Engineer: An arginine projects from a strand of the target, beside a helix whose face is almost all alanine. The protein is an SgcJ/EcaC family oxidoreductase from Streptomyces.

Its sequence is: MNAELRPRVISPPIADPPPAEAACQDVVRSVYEAIDSGRASDAVARYTEDAVFETARGRKLVGTAAIAAAMAAREADTGRVTRHVLTGLRVTATGGAEARLVGTLSVFLLSGPSPDDPELTSALDIGLSLRDGAWRIHRHASTPLADGDAR

The starting design, an 88-residue minibinder, is: MRRPVTQEEFNRLFERAKGNPVLAIILNFIWFQLGSDEALYALAELVEAHNRGSPEIARKADELLEVIKGNTRRAEVLRELIRELLSQ

How do they meet?

Analyst: Every structure and every effect on binding here comes from computation, with no experiment behind it. That arginine is the target's R59, which pairs with the binder's D37 and lies against its W31. The binder's first two helices cover the strand and the alanines from A65 to A73, while its fifth reaches the target's A76 and the loop from D77 to R80.

Engineer: Does R74->Y in the binder tend to improve or spoil binding?

Analyst: The prediction is that it does neither, so the starting design stays the running best. The binder's R74 forms a salt bridge with the target's D77 but also sits near the target's positive R80. Tyrosine makes no lasting contact, and the binder's R73 now approaches that R80. The salt bridge appears dispensable, perhaps because repulsion offsets it.

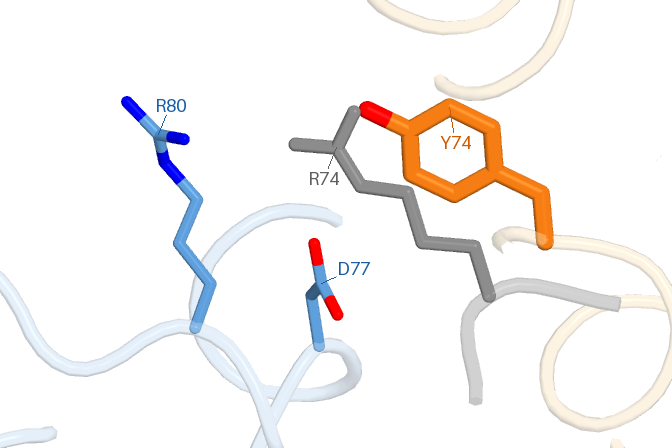
R74->Y near the target's D77 and R80, with the old side chain gray, the new one orange and target residues blue. Only one of the repeated predictions is pictured each time, with dashes for its possible hydrogen bonds; the text follows the consensus of the predictions, so the two can differ.

Engineer: Does Q7->K/R73->N/V77->I make a better or a worse binder?

Analyst: A worse one, as modelled. The binder's Q7, in helix 1, hydrogen-bonds to the backbone of the target's K60, while its R73 and V77 rest on the target's G79 and A76. The mutant has no reliable placement. A lysine beside the target's R59 and K60 could be repelled, but the three mutations can't be separated.

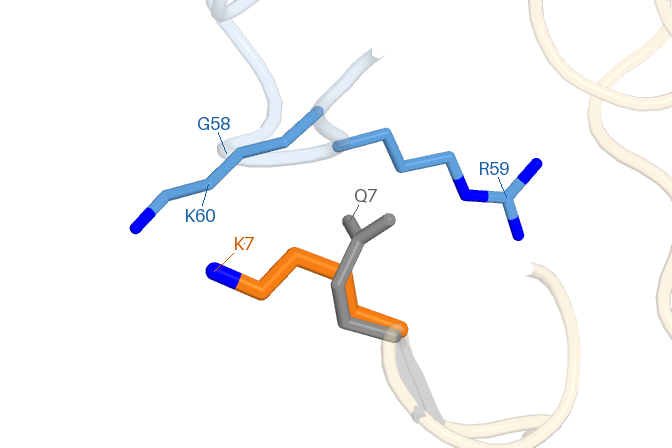
Q7->K, overlaid on the earlier design's pose, with the target's G58, R59 and K60.

Engineer: Is it true that F14->Y would leave binding unaffected?

Analyst: No, predicted binding drops. The binder's F14 lies on the target's A65 and A66, and adding just a hydroxyl leaves the pose uncertain. Alanine side chains offer no hydrogen-bond partner, so I infer that a plain hydrophobic ring suits them better.

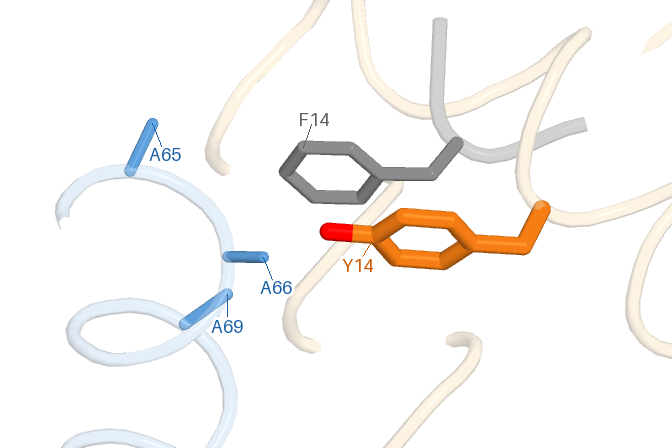
F14->Y beside the target's A65, A66 and A69.

Engineer: Would Q7->V/G35->A be worth keeping?

Analyst: No, computed binding declines, and no dependable pose emerges. Valine cannot make the side-chain hydrogen bond from the binder's Q7 to the target's K60 backbone. The binder's G35 only grazes the target's R59, but its loop may need glycine's flexibility. Either mutation could be responsible.

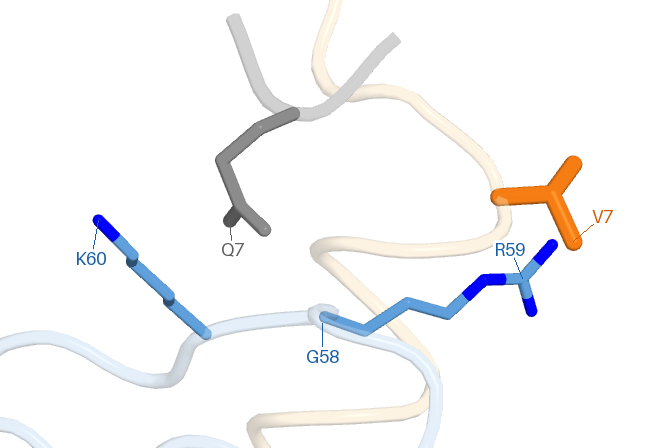
Q7->V, overlaid on the earlier design's pose, with the target's G58, R59 and K60.

Engineer: Might I25->Q/F32->H/R73->M be expected to bind more poorly?

Analyst: Yes, poorer binding is expected. In the binder's helix 2, I25 covers the target's A72 and A73, and F32 covers its T55 and L61. Both become more polar, while the binder's R73, against the target's G79, loses its charge. With the mutant's placement unresolved, contacts can't identify the cause.

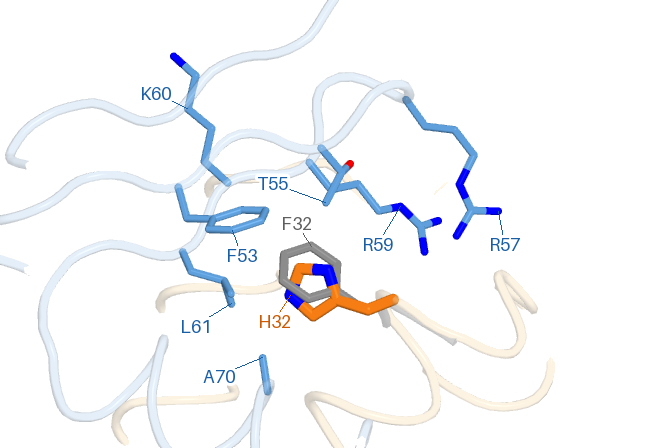
F32->H, overlaid on the earlier design's pose, near the target's T55, R59 and L61.

Engineer: Does F10->L/N28->D/F32->M tend to help or hurt?

Analyst: It is predicted to hurt, again without a trustworthy pose. The binder's F10 skims the target's K60, its N28 sits on A69 and A70, and its F32 on T55 and L61. Burying aspartate against alanines could be costly, though that is only one candidate among three.

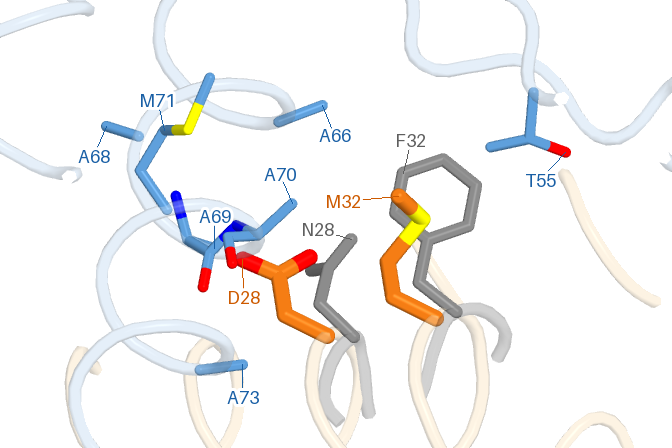
F32->M and N28->D, overlaid on the earlier design's pose, near the target's T55, A69 and A70.

Engineer: Is the binder better or worse with F32->Q alone?

Analyst: Far better in the prediction, and this mutant becomes the running best. Where phenylalanine presses on the target's T55 and L61, glutamine only brushes T55, R57, R59 and L61. The binder's F29 gains contact with the target's A76, while its D37 loses the salt bridge to R59. Possibly the ring is too bulky for this spot, and removing it lets helix 2 settle.

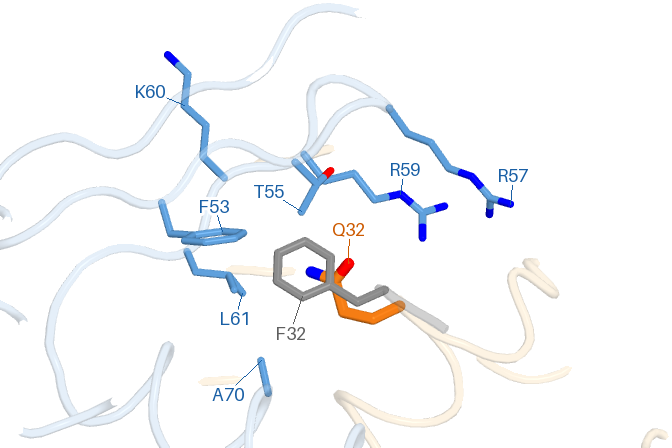
F32->Q among the target's T55, R57, R59 and L61.

Engineer: Would F14->L/F29->M/R74->I leave binding unchanged?

Analyst: No, modelled binding falls sharply, and the pose becomes unclear. Two binder rings go at once: F14 from the target's A65 and A66, and F29 from its A73, A76 and D77. The salt bridge from the binder's R74 to D77 goes too. Since losing that bridge is tolerated in the tyrosine mutant, I suspect the rings.

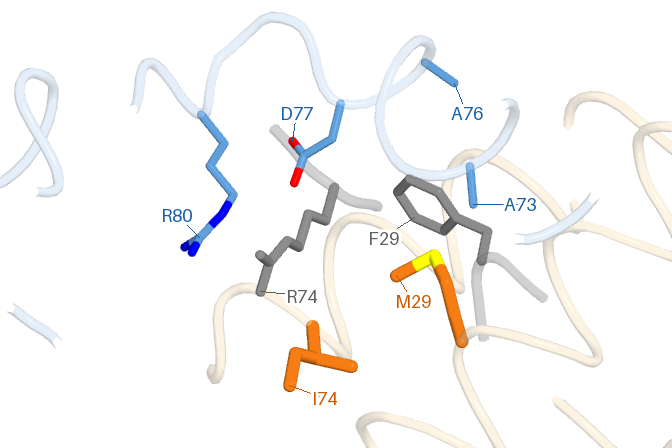
F29->M and R74->I near the target's A73, A76, D77 and R80.

Engineer: If I25->T/V77->T/E80->R were adopted, would it be worth keeping?

Analyst: Yes, predicted binding improves greatly, and all three join Q32 in the running best. The binder's T25 still covers the target's A72 and A73, and its T77 still covers A76. Threonine keeps a branched shape and a methyl group while adding polarity. The binder's new R80 lightly touches A76, where glutamate has no stable contact. Swapping that charge may help near the target's D77, but these small contact changes don't explain so large a gain.

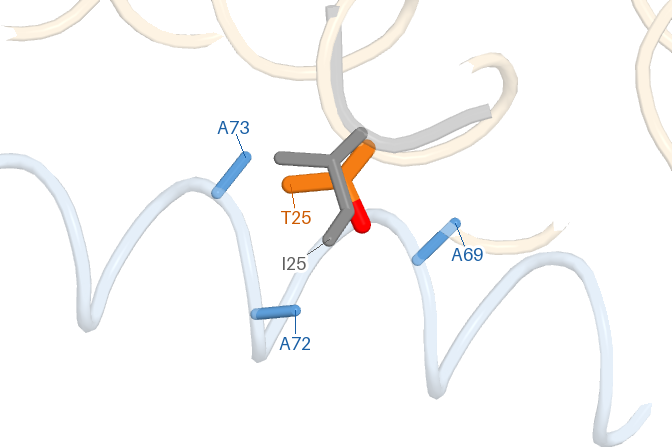
I25->T against the target's A69, A72 and A73.

Engineer: Should F14->T/R73->L bind more poorly?

Analyst: Yes, much poorer binding is expected. Threonine at binder position 14 no longer reaches the target's A65 and A66. The binder's R73, which here hydrogen-bonds to the target's T78 and rests on G79, becomes a leucine that hardly meets either. The backbone hydrogen bond from the binder's W31 to the target's R59 also disappears, so the losses span the site.

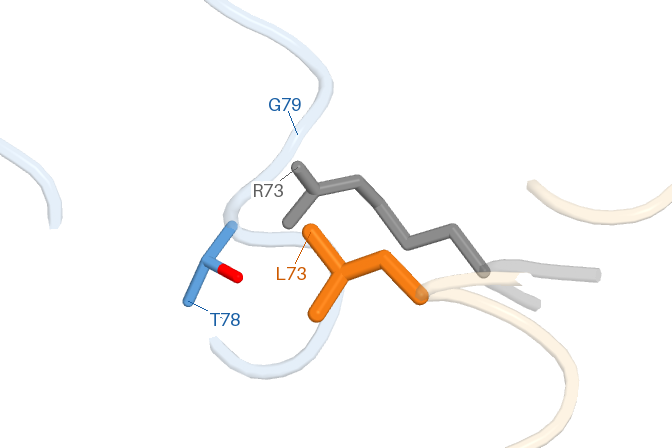
R73->L beside the target's T78 and G79.

Engineer: Does Q32->I/D62->E tend to improve or spoil binding?

Analyst: By the computation it seems to do neither, so the running best stands. Isoleucine at binder position 32 sits more firmly on the target's L61, while the binder's Q7 slips off R59. Binder position 62, in helix 4, stays off the interface. Position 32 apparently accepts a medium-sized side chain, polar or not.

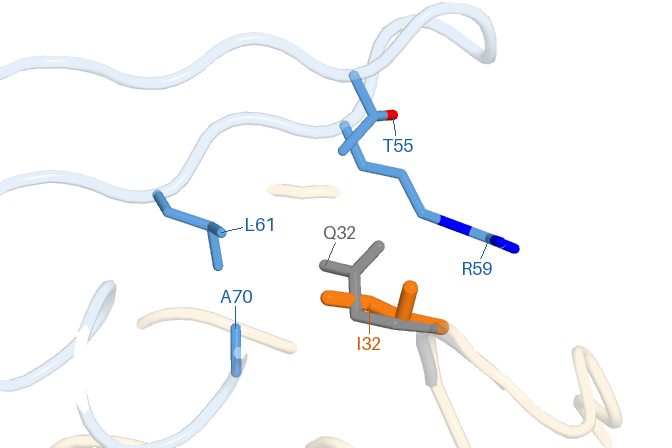
Q32->I near the target's T55, R59, L61 and A70.

Engineer: Does F29->Y/R59->E/R83->E, all in the binder, make it better or worse?

Analyst: Far worse, as predicted. Tyrosine keeps the target's A73 and D77 but loses A76. The binder's Q33 leaves the target's R74 and D77, and its Q7 leaves the target's R59. Gains, including a hydrogen bond from the binder's T77 to D77, don't compensate. Neither charge reversal touches the target, though both could alter the binder's stability or overall electrostatics, so tyrosine can't take all the blame.

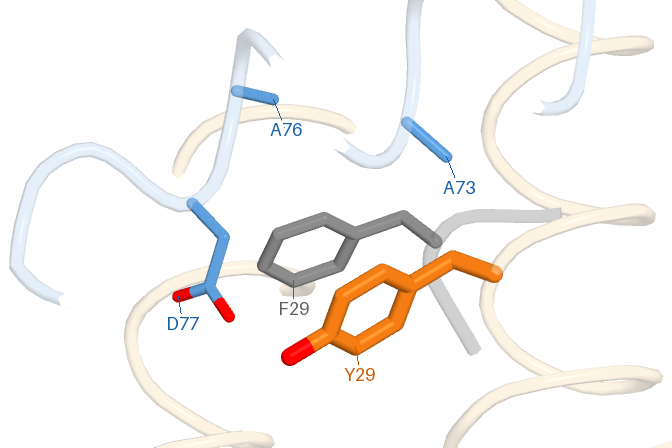
F29->Y beside the target's A73, A76 and D77.

Engineer: Is binding unaffected by F14->T/F29->W/Q32->M?

Analyst: No, predicted binding drops steeply, and the binder shifts on the target. Its T14 loses the target's A65 and A66, and its W29, despite being larger, scarcely reaches A73 and D77. Its M32 does cover the target's F53, T55 and L61, its D37 regains R59, and its W31 hydrogen-bonds to the K60 backbone. A closer hold on the strands seemingly can't replace the hold on the helix.

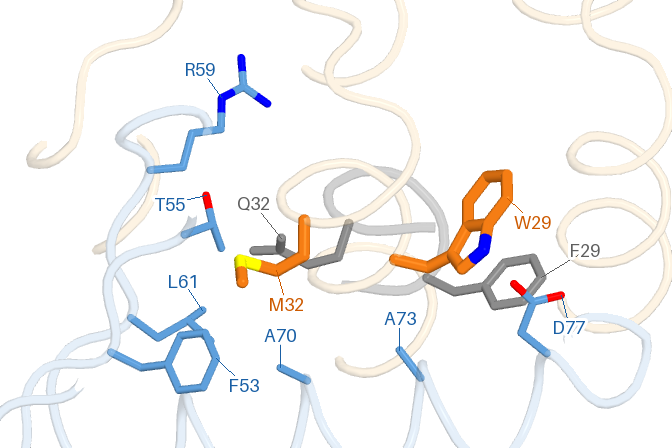
Q32->M and F29->W near the target's F53, T55, L61, A73 and D77.

Engineer: Would N28->A/L43->F be worth adopting?

Analyst: Yes, modelled binding improves, and both enter the running best. The binder's A28 covers the target's A69 and A70 as asparagine does, without an amide to bury. Its F14 extends to A69, its Q32 settles on L61, and its W31 hydrogen-bonds to the K60 backbone, though its Q7 and Q33 give up some packing. Alanine may let the helices approach more closely, but the binder's F43, in helix 3 and clear of the target, could contribute from within the fold.

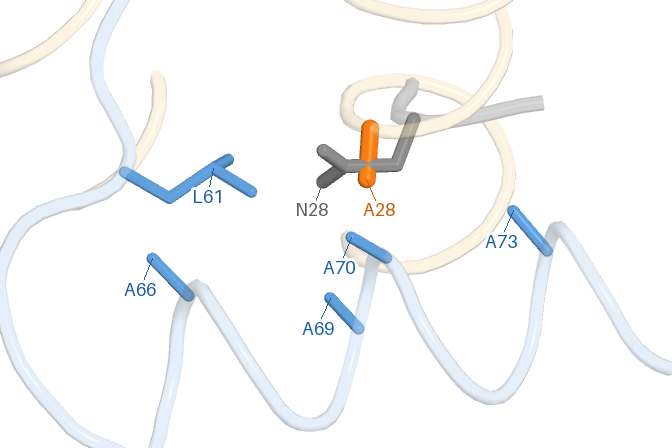
N28->A facing the target's A66, A69, A70 and A73.

Engineer: Might A24->V/F29->L/L40->A weaken binding?

Analyst: Yes, it is expected to be much weaker, with no convincing pose. The binder's A24 and L40 only graze the target's A69 and R59 respectively, whereas its F29 lies on A73 and D77. Losing the ring, crowding the helix with valine or loosening the binder's core could each matter.

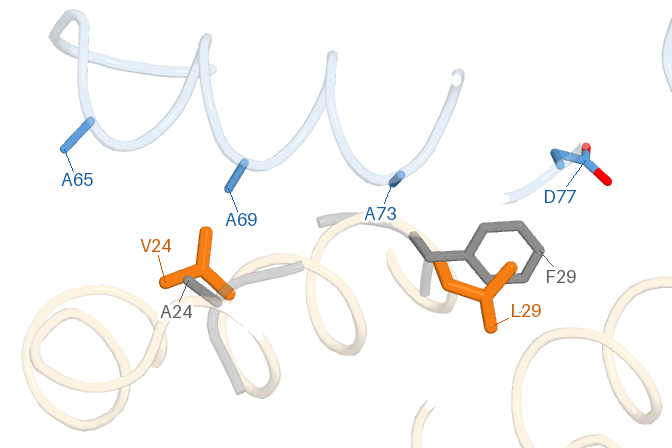
F29->L and A24->V, overlaid on the earlier design's pose, with the target's A65, A69, A73 and D77.

Engineer: Does F14->L/A24->G/F29->L help or hurt?

Analyst: It hurts predicted binding. The binder's L14 keeps only A66 of the target's A65, A66 and A69, and its L29 just skims A73. Its G24 still brushes A69, and its T77 loses the hydrogen bond and packing with the target's D77. Leucine seems to cover this flat surface less well than phenylalanine, and glycine may also destabilize helix 2.

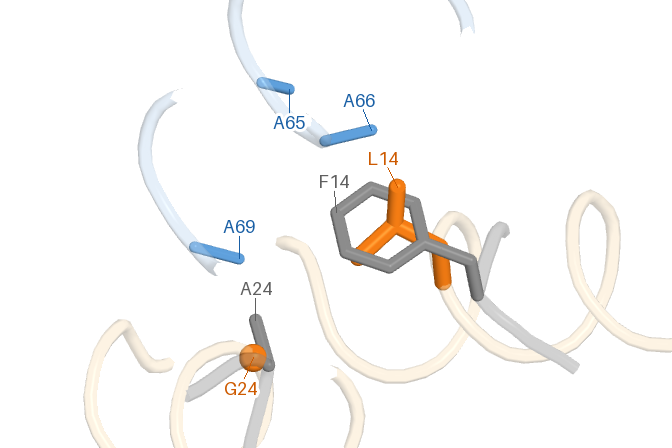
F14->L and A24->G near the target's A65, A66 and A69.

Engineer: Does Q33->D make a better or a worse binder?

Analyst: Neither; predicted binding stays comparable, and the running best is unchanged. The binder's Q33 lightly touches the target's R74, D77 and R80. Aspartate brings a negative charge near D77 at no evident cost, perhaps because the position is peripheral and arginines lie nearby.

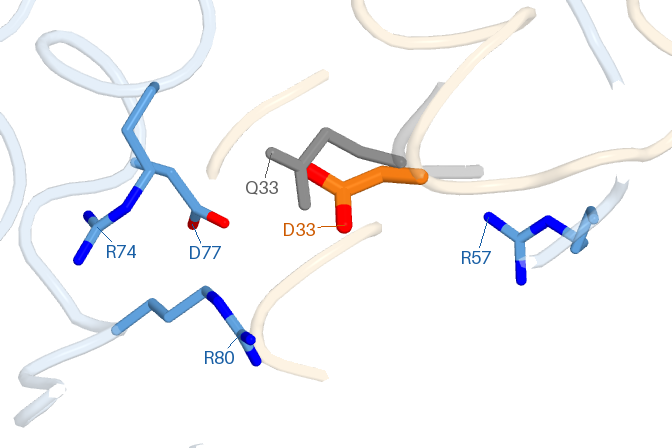
Q33->D among the target's R57, R74, D77 and R80.

Engineer: Would T25->G/F29->Y/Q33->D leave binding as it is?

Analyst: No, computed binding drops a long way. The binder's G25 has no side chain to cover the target's A72 and A73, and its Y29 keeps A73 but trades D77 for the target's R74. The binder's R73 loses its salt bridge to D77 and its packing on G79, and its D33 makes no lasting contact. As Q33->D alone is neutral, the other two mutations are the likelier causes.

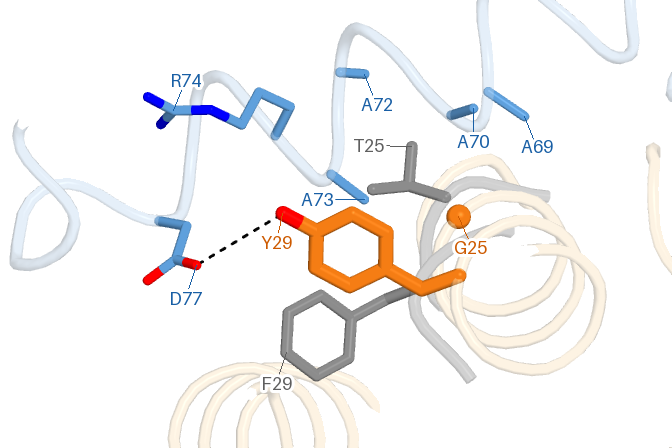
F29->Y and T25->G near the target's A72, A73, R74 and D77.

Engineer: Which design comes out best overall?

Analyst: The one carrying I25->T/N28->A/F32->Q/L43->F/V77->T/E80->R. It has a confidently modelled interface and is predicted to bind far better than the start.

Its sequence is: MRRPVTQEEFNRLFERAKGNPVLATILAFIWQQLGSDEALYAFAELVEAHNRGSPEIARKADELLEVIKGNTRRAETLRRLIRELLSQ

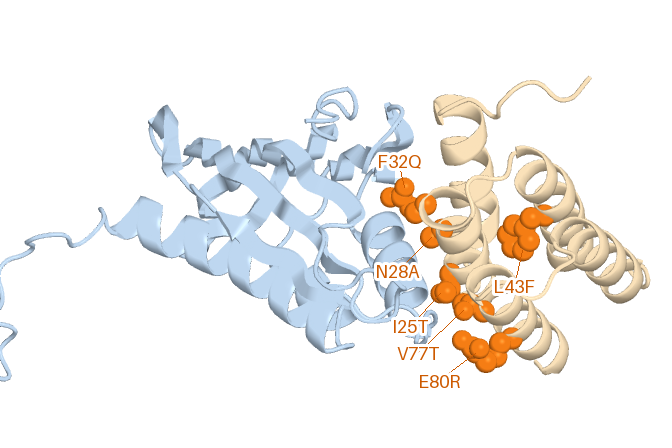
The whole final complex, with the target pale blue, the binder pale orange and side chains that differ from the start as orange spheres.

Engineer: What does this target want from a binder?

Analyst: The predictions favor phenylalanines at binder positions 14 and 29, over the target's alanine-rich helix, with small side chains between them, T25 and A28. Every mutant replacing either ring fares worse, although only F14->Y isolates the effect. Binder position 32 favors a medium-sized residue such as glutamine or isoleucine over phenylalanine.

Polar contacts flank that patch in the best model. On the strand, the binder's Q7 and W31 hydrogen-bond to the target's backbone at R59 and K60, and its D37 pairs with R59. At the other end, the binder's R73 and T77 engage the target's D77, and its R80 hydrogen-bonds to the A76 backbone. Binder positions 33 and 74 look more tolerant.

The predictions argue against a hydroxyl on ring 14 and, less certainly because those mutations come in groups, against shrinking or enlarging either ring, putting glycine or a charge against the alanines, or giving up the binder's Q7 or R73.